# Designing a minibinder for a Daphnia peptidylprolyl isomerase

The target, a Daphnia peptidylprolyl isomerase or one domain of it: MKLLLISCLFIVASTFADELKVDVISVPDACESKSKNGDILSMHYTGTLLDGTKFDSSLDRNQPFQFQIGAGQVIKGWDQGLLDMCIGEKRKLTIPAELGYGDKGAGNIIPGGATLLFDVELMGINQAPPPQNVFKQIDSDSDNQLSKEEVADYIKKHIPPTEKAEEVPAEEGAPQQQDPLKITEEIFQHEDHDRDGYISFEEFSGPKHDEL

The starting 93-residue minibinder: SSFMALLFAILILKAYRNPEKRKKYVEAYEKLKEEGNAEFYKNIGMDEVFEAVEKGKSLSEIIELLKRLRDELGIIYFYPLNKIIDFLEEKQQ

Predicted complex (target, then binder):
Amino acid sequence: MKLLLISCLFIVASTFADELKVDVISVPDACESKSKNGDILSMHYTGTLLDGTKFDSSLDRNQPFQFQIGAGQVIKGWDQGLLDMCIGEKRKLTIPAELGYGDKGAGNIIPGGATLLFDVELMGINQAPPPQNVFKQIDSDSDNQLSKEEVADYIKKHIPPTEKAEEVPAEEGAPQQQDPLKITEEIFQHEDHDRDGYISFEEFSGPKHDEL
Amino acid sequence: SSFMALLFAILILKAYRNPEKRKKYVEAYEKLKEEGNAEFYKNIGMDEVFEAVEKGKSLSEIIELLKRLRDELGIIYFYPLNKIIDFLEEKQQ
């Protein structure tokens, strides 16, 4: 009877990150304020792939990157991973692709499905000028979700109509929607991720945080 | 933000399709960026994009400008600019 050694195939089940990992590397001795949703952060960063390839660094430009946290201006891993951060604090973020650039990747340097590593330092927190709370502006009945009617009203107010009325097919079988309704449908295609006909506060990717 | 980026993409498309109202769509951009973060949108080059819109550049030229801005600014800026590029390319079809 030949004794065959069963080779254990090492399945590298974690060749990529499954969830956001936030490692605090250093915290300054004094911390008067911490970053919170709605703040404008100045951030130094260096981004690398798992193999160590640097794809970007604000240090190469000698200029911090500024953005509003929690406003969808950056990848989700940044919006989630840079909260409760002291000025001068350093972190390392490990960002899975679904909180980064997804299956498409970005440009010629971030492949699809890539896990991203960021070494970051918070250089400052700025509060002026604060953005408007667009979610609250749209949510006219304050039920903490946006209906198509509420979004359409916002669109009518902020997006100029076409100068001449668009030709609308006279026949019932060729439906034609008004300009604000078409825009509203486009927005819901991109923002209503659970397809319940409303955009929740959590789903909304625009300005939604009050700032004092 | 994805929402604000989507609105800017819609303004670009409407300005292209309605050149007689081009200036009104640029004015709408100027108002809307203040609701988000005007400094952020200036830093990603949206002011330059809407200058090109006002000058009557084609949709293809605007898309190429967006791609150049994305490629020059560093990868962290790809998130908002890619949302605009993807929307506009979808609507060219």

The site has two main parts. An aromatic pocket lined by target Tyr45, Phe65, Trp78, Tyr101 and Phe118 receives the start of the binder's sixth helix. Nearby, a largely helical target surface, including Tyr154, His158 and Ile187, meets the binder's first two helices.

All structures and outcomes here are computed, with a prediction model's rating of the interface standing in for experiment. Each round mutates the parent sequence, meaning the best binder so far.

## The pocket rim and the binder's first helix

What does p.Gly74Pro do to a loop residue that only grazes target Asp56 and Arg61? It is predicted to strengthen binding, and it joins the parent sequence. The proline rests against target Arg61, and its ring may also stiffen the turn leading into the pocket.

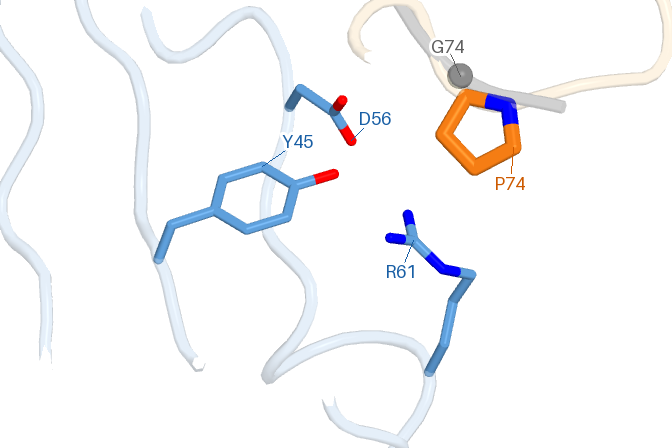
The p.Gly74Pro site, with the old residue gray, the new one orange, and target Tyr45, Asp56 and Arg61 blue. Throughout, dashed lines are the polar contacts of just the one model drawn; a bond that most other predictions lack is treated as absent in the text.

What happens with p.Ser1Tyr, p.Tyr77Trp and p.Tyr79Glu, where the serine hydrogen-bonds to target Glu191 and Ser205, and the tyrosines cover target Phe65, Val74 and Ile75? The modelled interaction gets much weaker. Binder Tyr1 meets target Gly72 and Trp77 keeps target Phe65, but Glu79 finds no lasting partner. Placing a charge beside a nonpolar patch is one plausible cost.

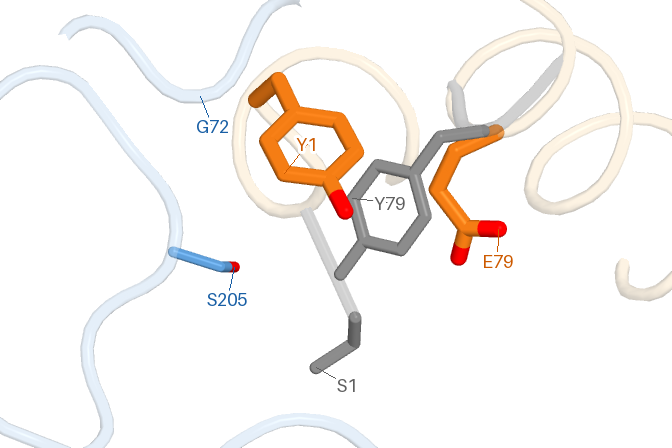
Mutations p.Ser1Tyr and p.Tyr79Glu with target Gly72 and Ser205, the old binder overlaid on the new pose.

How do p.Ser2Arg, p.Phe3Trp and p.Leu6Lys fare, when the serine bonds to target Gly72 and Ser205 and the other two gather around target Ile187? The calculation finds little difference, so the parent sequence stays. The tryptophan occupies the same hydrophobic patch, the lysine pairs with target Glu191, and the arginine makes only glancing contact. Gains and losses may cancel.

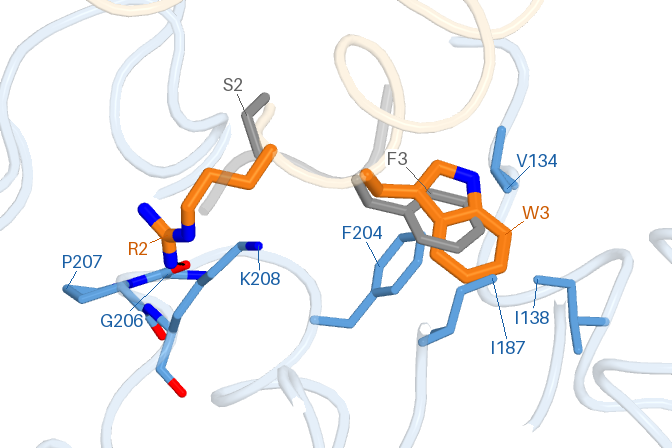
Mutations p.Phe3Trp and p.Ser2Arg near target Val134, Ile138, Ile187 and Phe204.

What of p.Asn37His, p.Pro74Phe and p.Glu90Asn, which replace the proline on target Arg61 and two residues in light contact with target Gln73 and His190? The set is disfavored by the calculation. Binder Phe74 reaches target Tyr45, Arg61 and Phe65, while His37 and Asn90 touch little or nothing. Lost loop rigidity might outweigh the added packing, though no mutation is tested alone here.

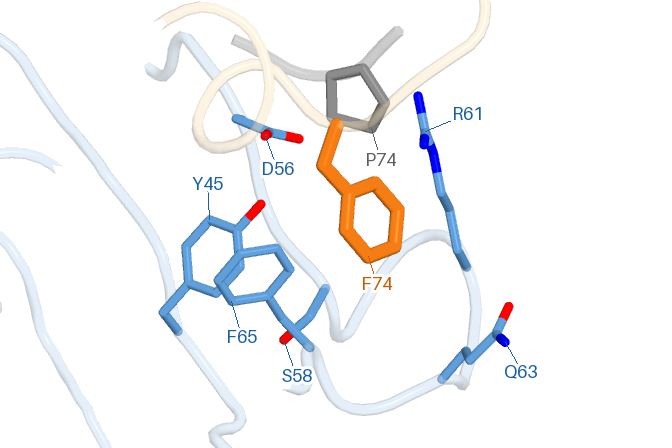
Mutation p.Pro74Phe among target Tyr45, Arg61 and Phe65.

## In and around the aromatic pocket

What follows from p.Lys21Glu, p.Ile75Gly and p.Ile76Met? The lysine lies along target Pro161 to Glu163, binder Ile75 touches target Phe55, Tyr101 and Ile110, and binder Ile76 fills the pocket. The result is inferior by the score. Methionine still occupies the pocket, but glycine keeps only backbone hydrogen bonds, and the glutamate sits near the like charge of target Glu163. Lost packing and repulsion could both contribute.

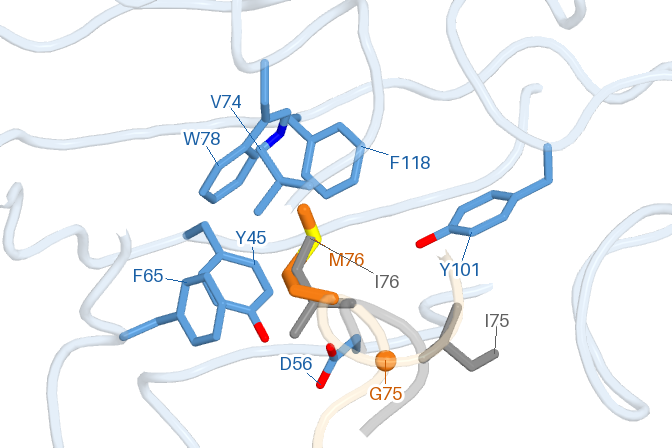
Mutations p.Ile76Met and p.Ile75Gly with target Tyr45, Asp56, Trp78 and Tyr101.

How does the binder respond to p.Leu32Ile, p.Phe40Pro and p.Ile75Gly, at residues touching target His158, Gln73 and Phe55, respectively? Binding is predicted to weaken sharply. The first two positions keep their partners, while glycine again gives up the side-chain packing. Proline may also disturb the binder's third helix.

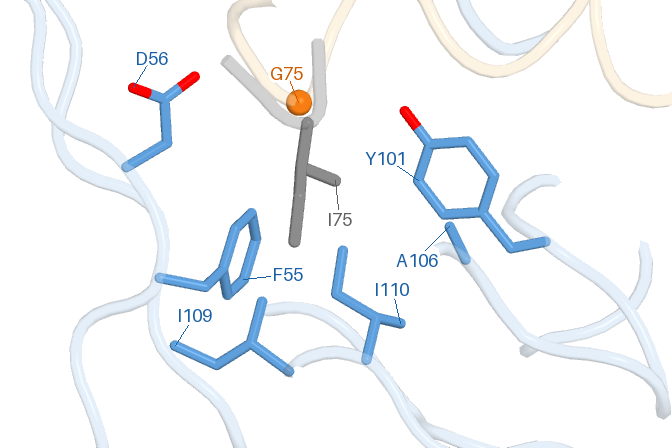
Mutation p.Ile75Gly beside target Phe55, Tyr101 and Ile110.

What comes of p.Lys14Trp, p.Ala28Trp and p.Ile76Tyr, where the lysine forms a salt bridge with target Asp179, the alanine meets target Pro160, and the isoleucine reaches target Trp78 and Phe118? The calculation strongly disfavors them. Binder Trp28 gains contacts around target His158, but the salt bridge disappears and Tyr76 retains only target Tyr45 and Phe65. The larger rings may prevent the binder from seating well.

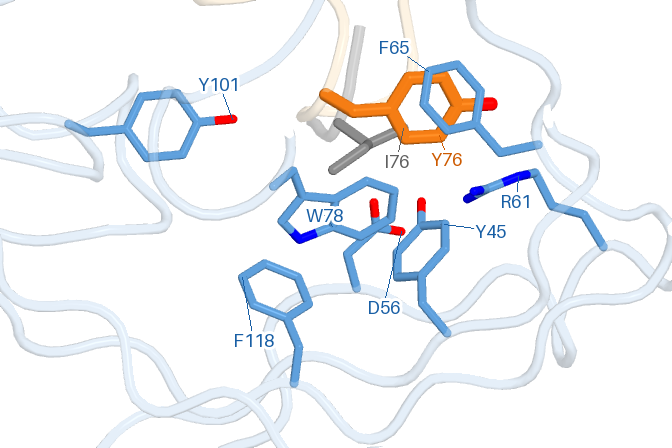
Mutation p.Ile76Tyr with target Tyr45, Phe65, Trp78 and Phe118.

Where do p.Lys21Ser, p.Ile75Gly and p.Ile76Pro lead, replacing the lysine on target Thr162 and the isoleucines on target Phe55 and Trp78? The modelled interaction gets weaker. Proline sits in the pocket against target Tyr45, Phe65, Val74 and Trp78, but serine scarcely reaches the target and glycine offers only its backbone. The loss may come from those two small residues, so proline's own effect is unclear.

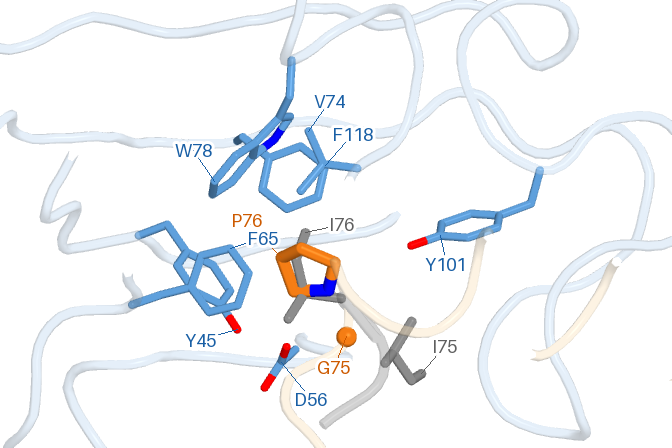
Mutations p.Ile76Pro and p.Ile75Gly near target Tyr45, Phe65, Val74 and Trp78.

What do p.Lys24Arg, p.Ile75Val and p.Tyr77Gln do at positions resting on target Pro160, Phe55 and Phe65, respectively? They are favored by the calculation, and all three enter the parent sequence. Arginine and glutamine keep the old partners. Valine nestles among target Phe55, Asp56, Ile109 and Ile110 with its backbone hydrogen bonds intact, suggesting that a shorter branched side chain suits this niche.

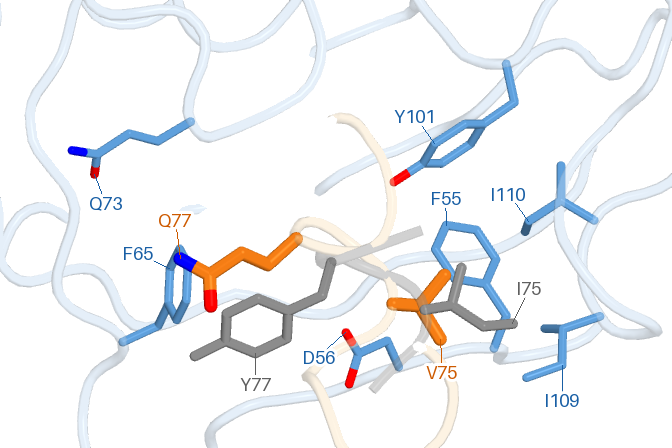
Mutations p.Ile75Val and p.Tyr77Gln against target Phe55, Phe65, Ile109 and Ile110.

What if p.Val75Ile alone restores isoleucine in that niche by target Phe55 and Ile109? This variant is far inferior by the score. Isoleucine touches target Ala106 in place of Ile109, and neighboring binder Ile76 loses its backbone hydrogen bond to target Asp56. The round isolates a predicted preference for valine, perhaps because one extra carbon displaces the adjoining backbone.

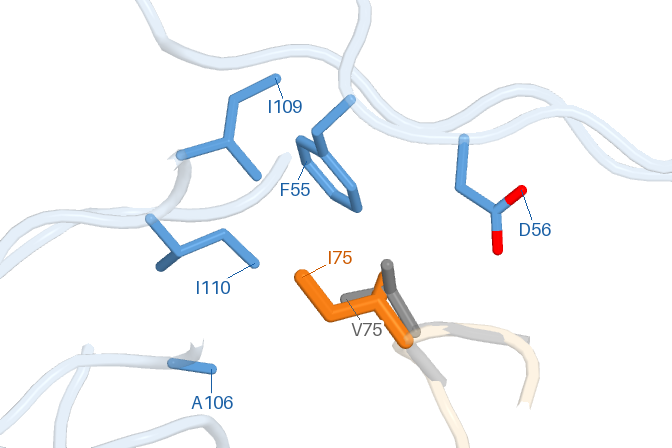
Mutation p.Val75Ile with target Phe55, Asp56, Ala106 and Ile109.

How do p.Leu32Ile, p.Phe40Ile and p.Tyr79Lys compare with the parent sequence? The leucine touches target Tyr154 and His158, the phenylalanine target Gln73, and the tyrosine target Val74, Ile75 and Tyr101. Together the mutations are predicted to weaken binding greatly. Binder Ile40 keeps its partner, but Ile32 loses target Tyr154 and Lys79 hardly engages. As with glutamate, a charged residue at 79 seems a poor substitute for the ring, although p.Leu32Ile also recurs in disfavored sets.

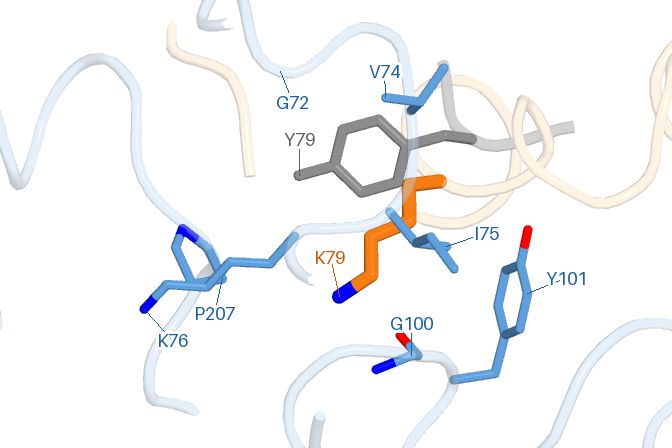
Mutation p.Tyr79Lys beside target Val74, Ile75 and Tyr101.

## The surface around target His158

What is the effect of p.Ala28Glu, where the alanine leans on target Pro160? Predicted binding is essentially unchanged, and the mutation is not kept. Glutamate adds a hydrogen bond to target His158, but the cost of shedding water from its charge may offset that gain.

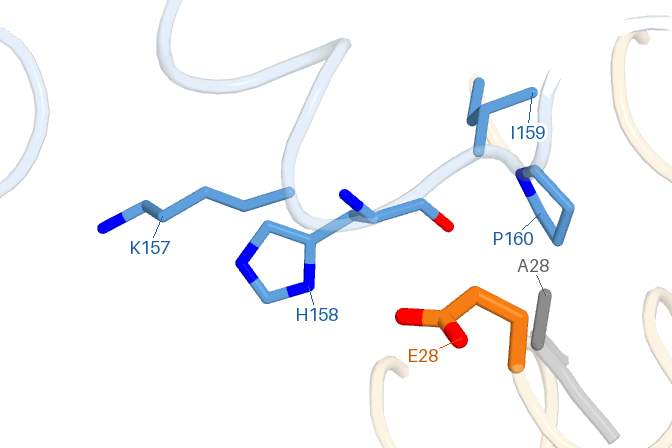
Mutation p.Ala28Glu next to target His158 and Pro160.

And p.Asn37His, at a loop residue that merely brushes target Gln68 and Gln73? It comes out about level by the score, leaving the parent sequence as it is. Histidine contacts target Val134 and hydrogen-bonds to target Gln137 and Tyr154. Meanwhile the binder's N-terminal end loses contacts with target Gly72, Ser205 and Pro207, so one foothold may be traded for another.

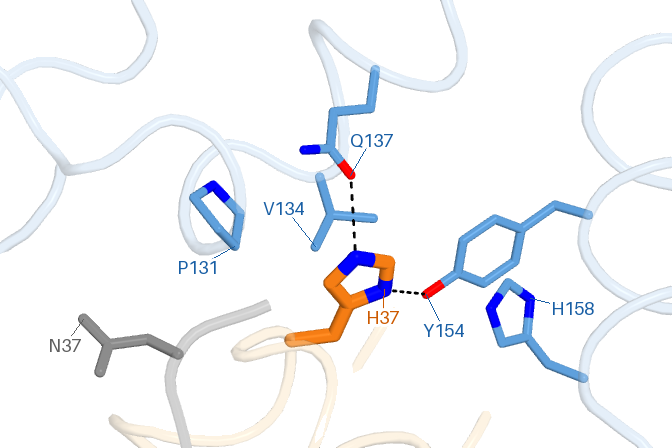
Mutation p.Asn37His with target Val134, Gln137 and Tyr154, the old binder overlaid on the new pose.

## The pocket floor and the flanking surfaces

What results from p.Arg24Lys, p.Ile76Val and p.Gln77Tyr? The arginine and glutamine touch target Pro160 and Phe65, while the isoleucine's partners include target Val74, Ile75 and Phe118. The modelled interaction becomes far weaker. The two restored residues keep those contacts, but valine misses all three of these partners and loses backbone bonds to target Asp56 and Tyr101. It may seat poorly, though the reversions could also matter.

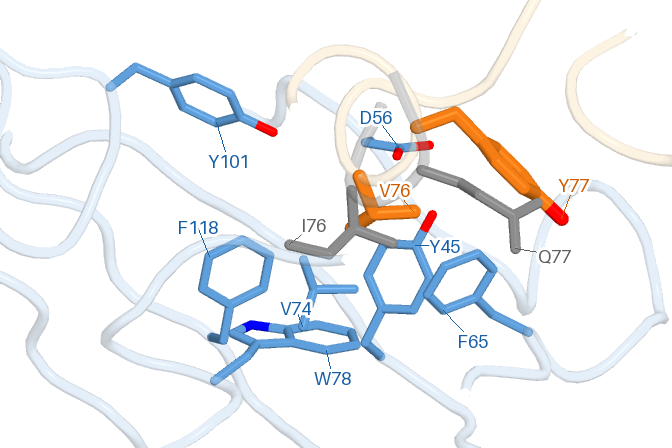
Mutations p.Ile76Val and p.Gln77Tyr with target Phe65, Val74, Trp78 and Phe118.

What about p.Ile76Tyr, p.Phe87Arg and p.Glu90Gln, changing the isoleucine on target Trp78 and two residues beside target His190? The combination is heavily disfavored by the calculation. Yet tyrosine contacts much of the pocket and hydrogen-bonds to target Tyr45, and arginine forms a salt bridge with target Glu186, while glutamine has no stable partner. A backbone bond to target Asp56 is lost, but the contacts do not readily explain so large a drop.

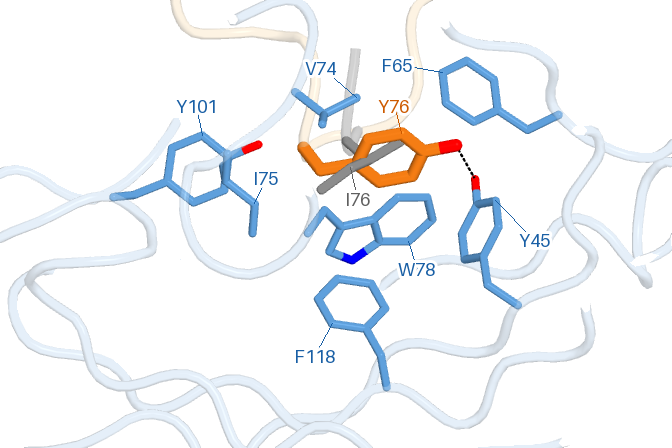
Mutation p.Ile76Tyr among target Tyr45, Trp78, Tyr101 and Phe118.

How do p.Met4Phe, p.Lys21Phe and p.Ile76Pro turn out, at residues touching target Pro207, target Thr162 and the pocket floor? They are superior by the score and pass into the parent sequence. Binder Phe4 adds target Val134, and Phe21 spreads along target Thr162 to Lys164. Proline lies against target Tyr45, Val74, Trp78 and Phe118, with backbone bonds to target Ile75 and Tyr101. Such enzymes act on bonds preceding proline, so a good fit is plausible, but either phenylalanine may share the credit.

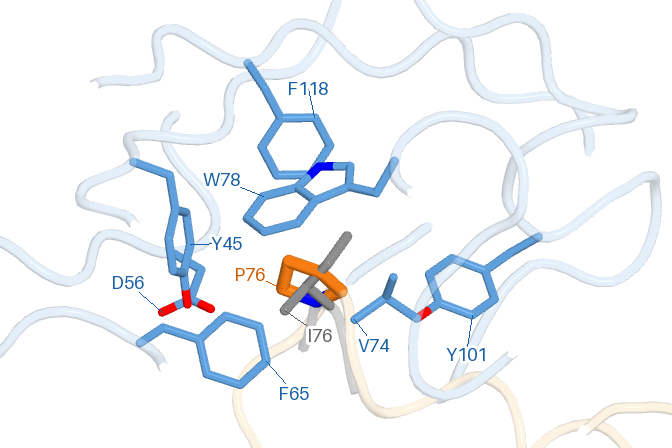
Mutation p.Ile76Pro with target Tyr45, Val74, Trp78 and Phe118.

What changes with p.Leu6Lys, p.Arg70Lys and p.Lys91Arg, where the leucine rests on target His190, the arginine skims target Gly107, and the lysine pairs with target Glu186? Binding is predicted to weaken markedly, and the parent sequence stands. Binder Lys6 gains a salt bridge to target Glu191, Lys70 stays peripheral, and Arg91 fails to keep the bridge to target Glu186. That loss may matter, since p.Leu6Lys also occurs in an earlier, neutral set, but the cause is not isolated.

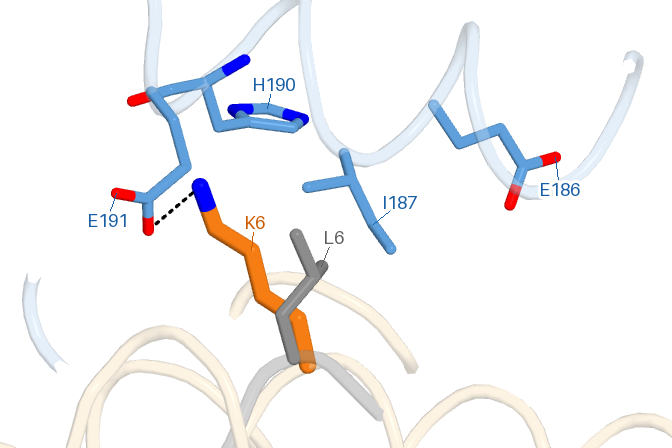
Mutation p.Leu6Lys near target Glu186, His190 and Glu191.

## The whole interface

The best design overall: SSFFALLFAILILKAYRNPEFRKRYVEAYEKLKEEGNAEFYKNIGMDEVFEAVEKGKSLSEIIELLKRLRDELPVPQFYPLNKIIDFLEEKQQ

It carries p.Met4Phe, p.Lys21Phe, p.Lys24Arg, p.Gly74Pro, p.Ile75Val, p.Ile76Pro and p.Tyr77Gln. It is far superior to the starting design by the score, and its interface is predicted with confidence.

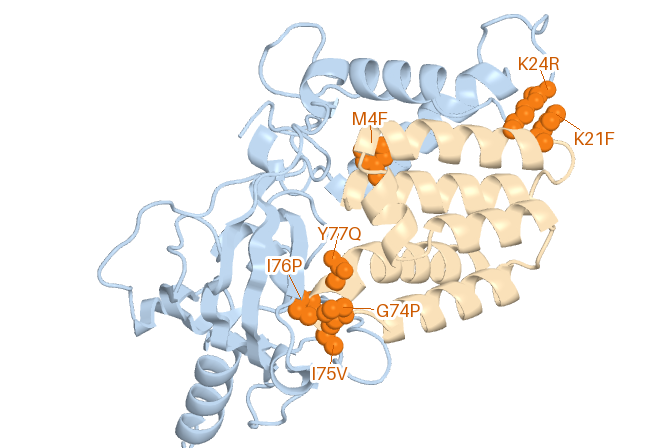
The final complex, with the target pale blue, the binder pale orange, and side chains that differ from the start as orange spheres.

At the pocket, the predictions favor a compact Pro-Val-Pro at binder positions 74 to 76, with backbone hydrogen bonds to target Asp56, Ile75 and Tyr101. Single mutations support Pro74 and Val75. Pro76 is favored only in combination, and it also appears in a disfavored set with Gly75. An aromatic residue at binder position 79 covers target Val74 and Ile75.

On the neighboring surface, the favored design places hydrophobic side chains at binder positions 3, 4, 6 and 32, and a ring at 21 along the target loop. Binder Lys14 and Lys91 pair with target Asp179 and Glu186.

The predictions argue against isoleucine in place of binder Val75. With less certainty, because other mutations accompany them, they also discourage glycine at 75, tyrosine or valine at 76, a charge at 79 and isoleucine at 32. Extra hydrogen bonds from binder positions 28 and 37 bring no clear predicted gain, so a close fit at the pocket appears to matter more than added polar contacts at the edge.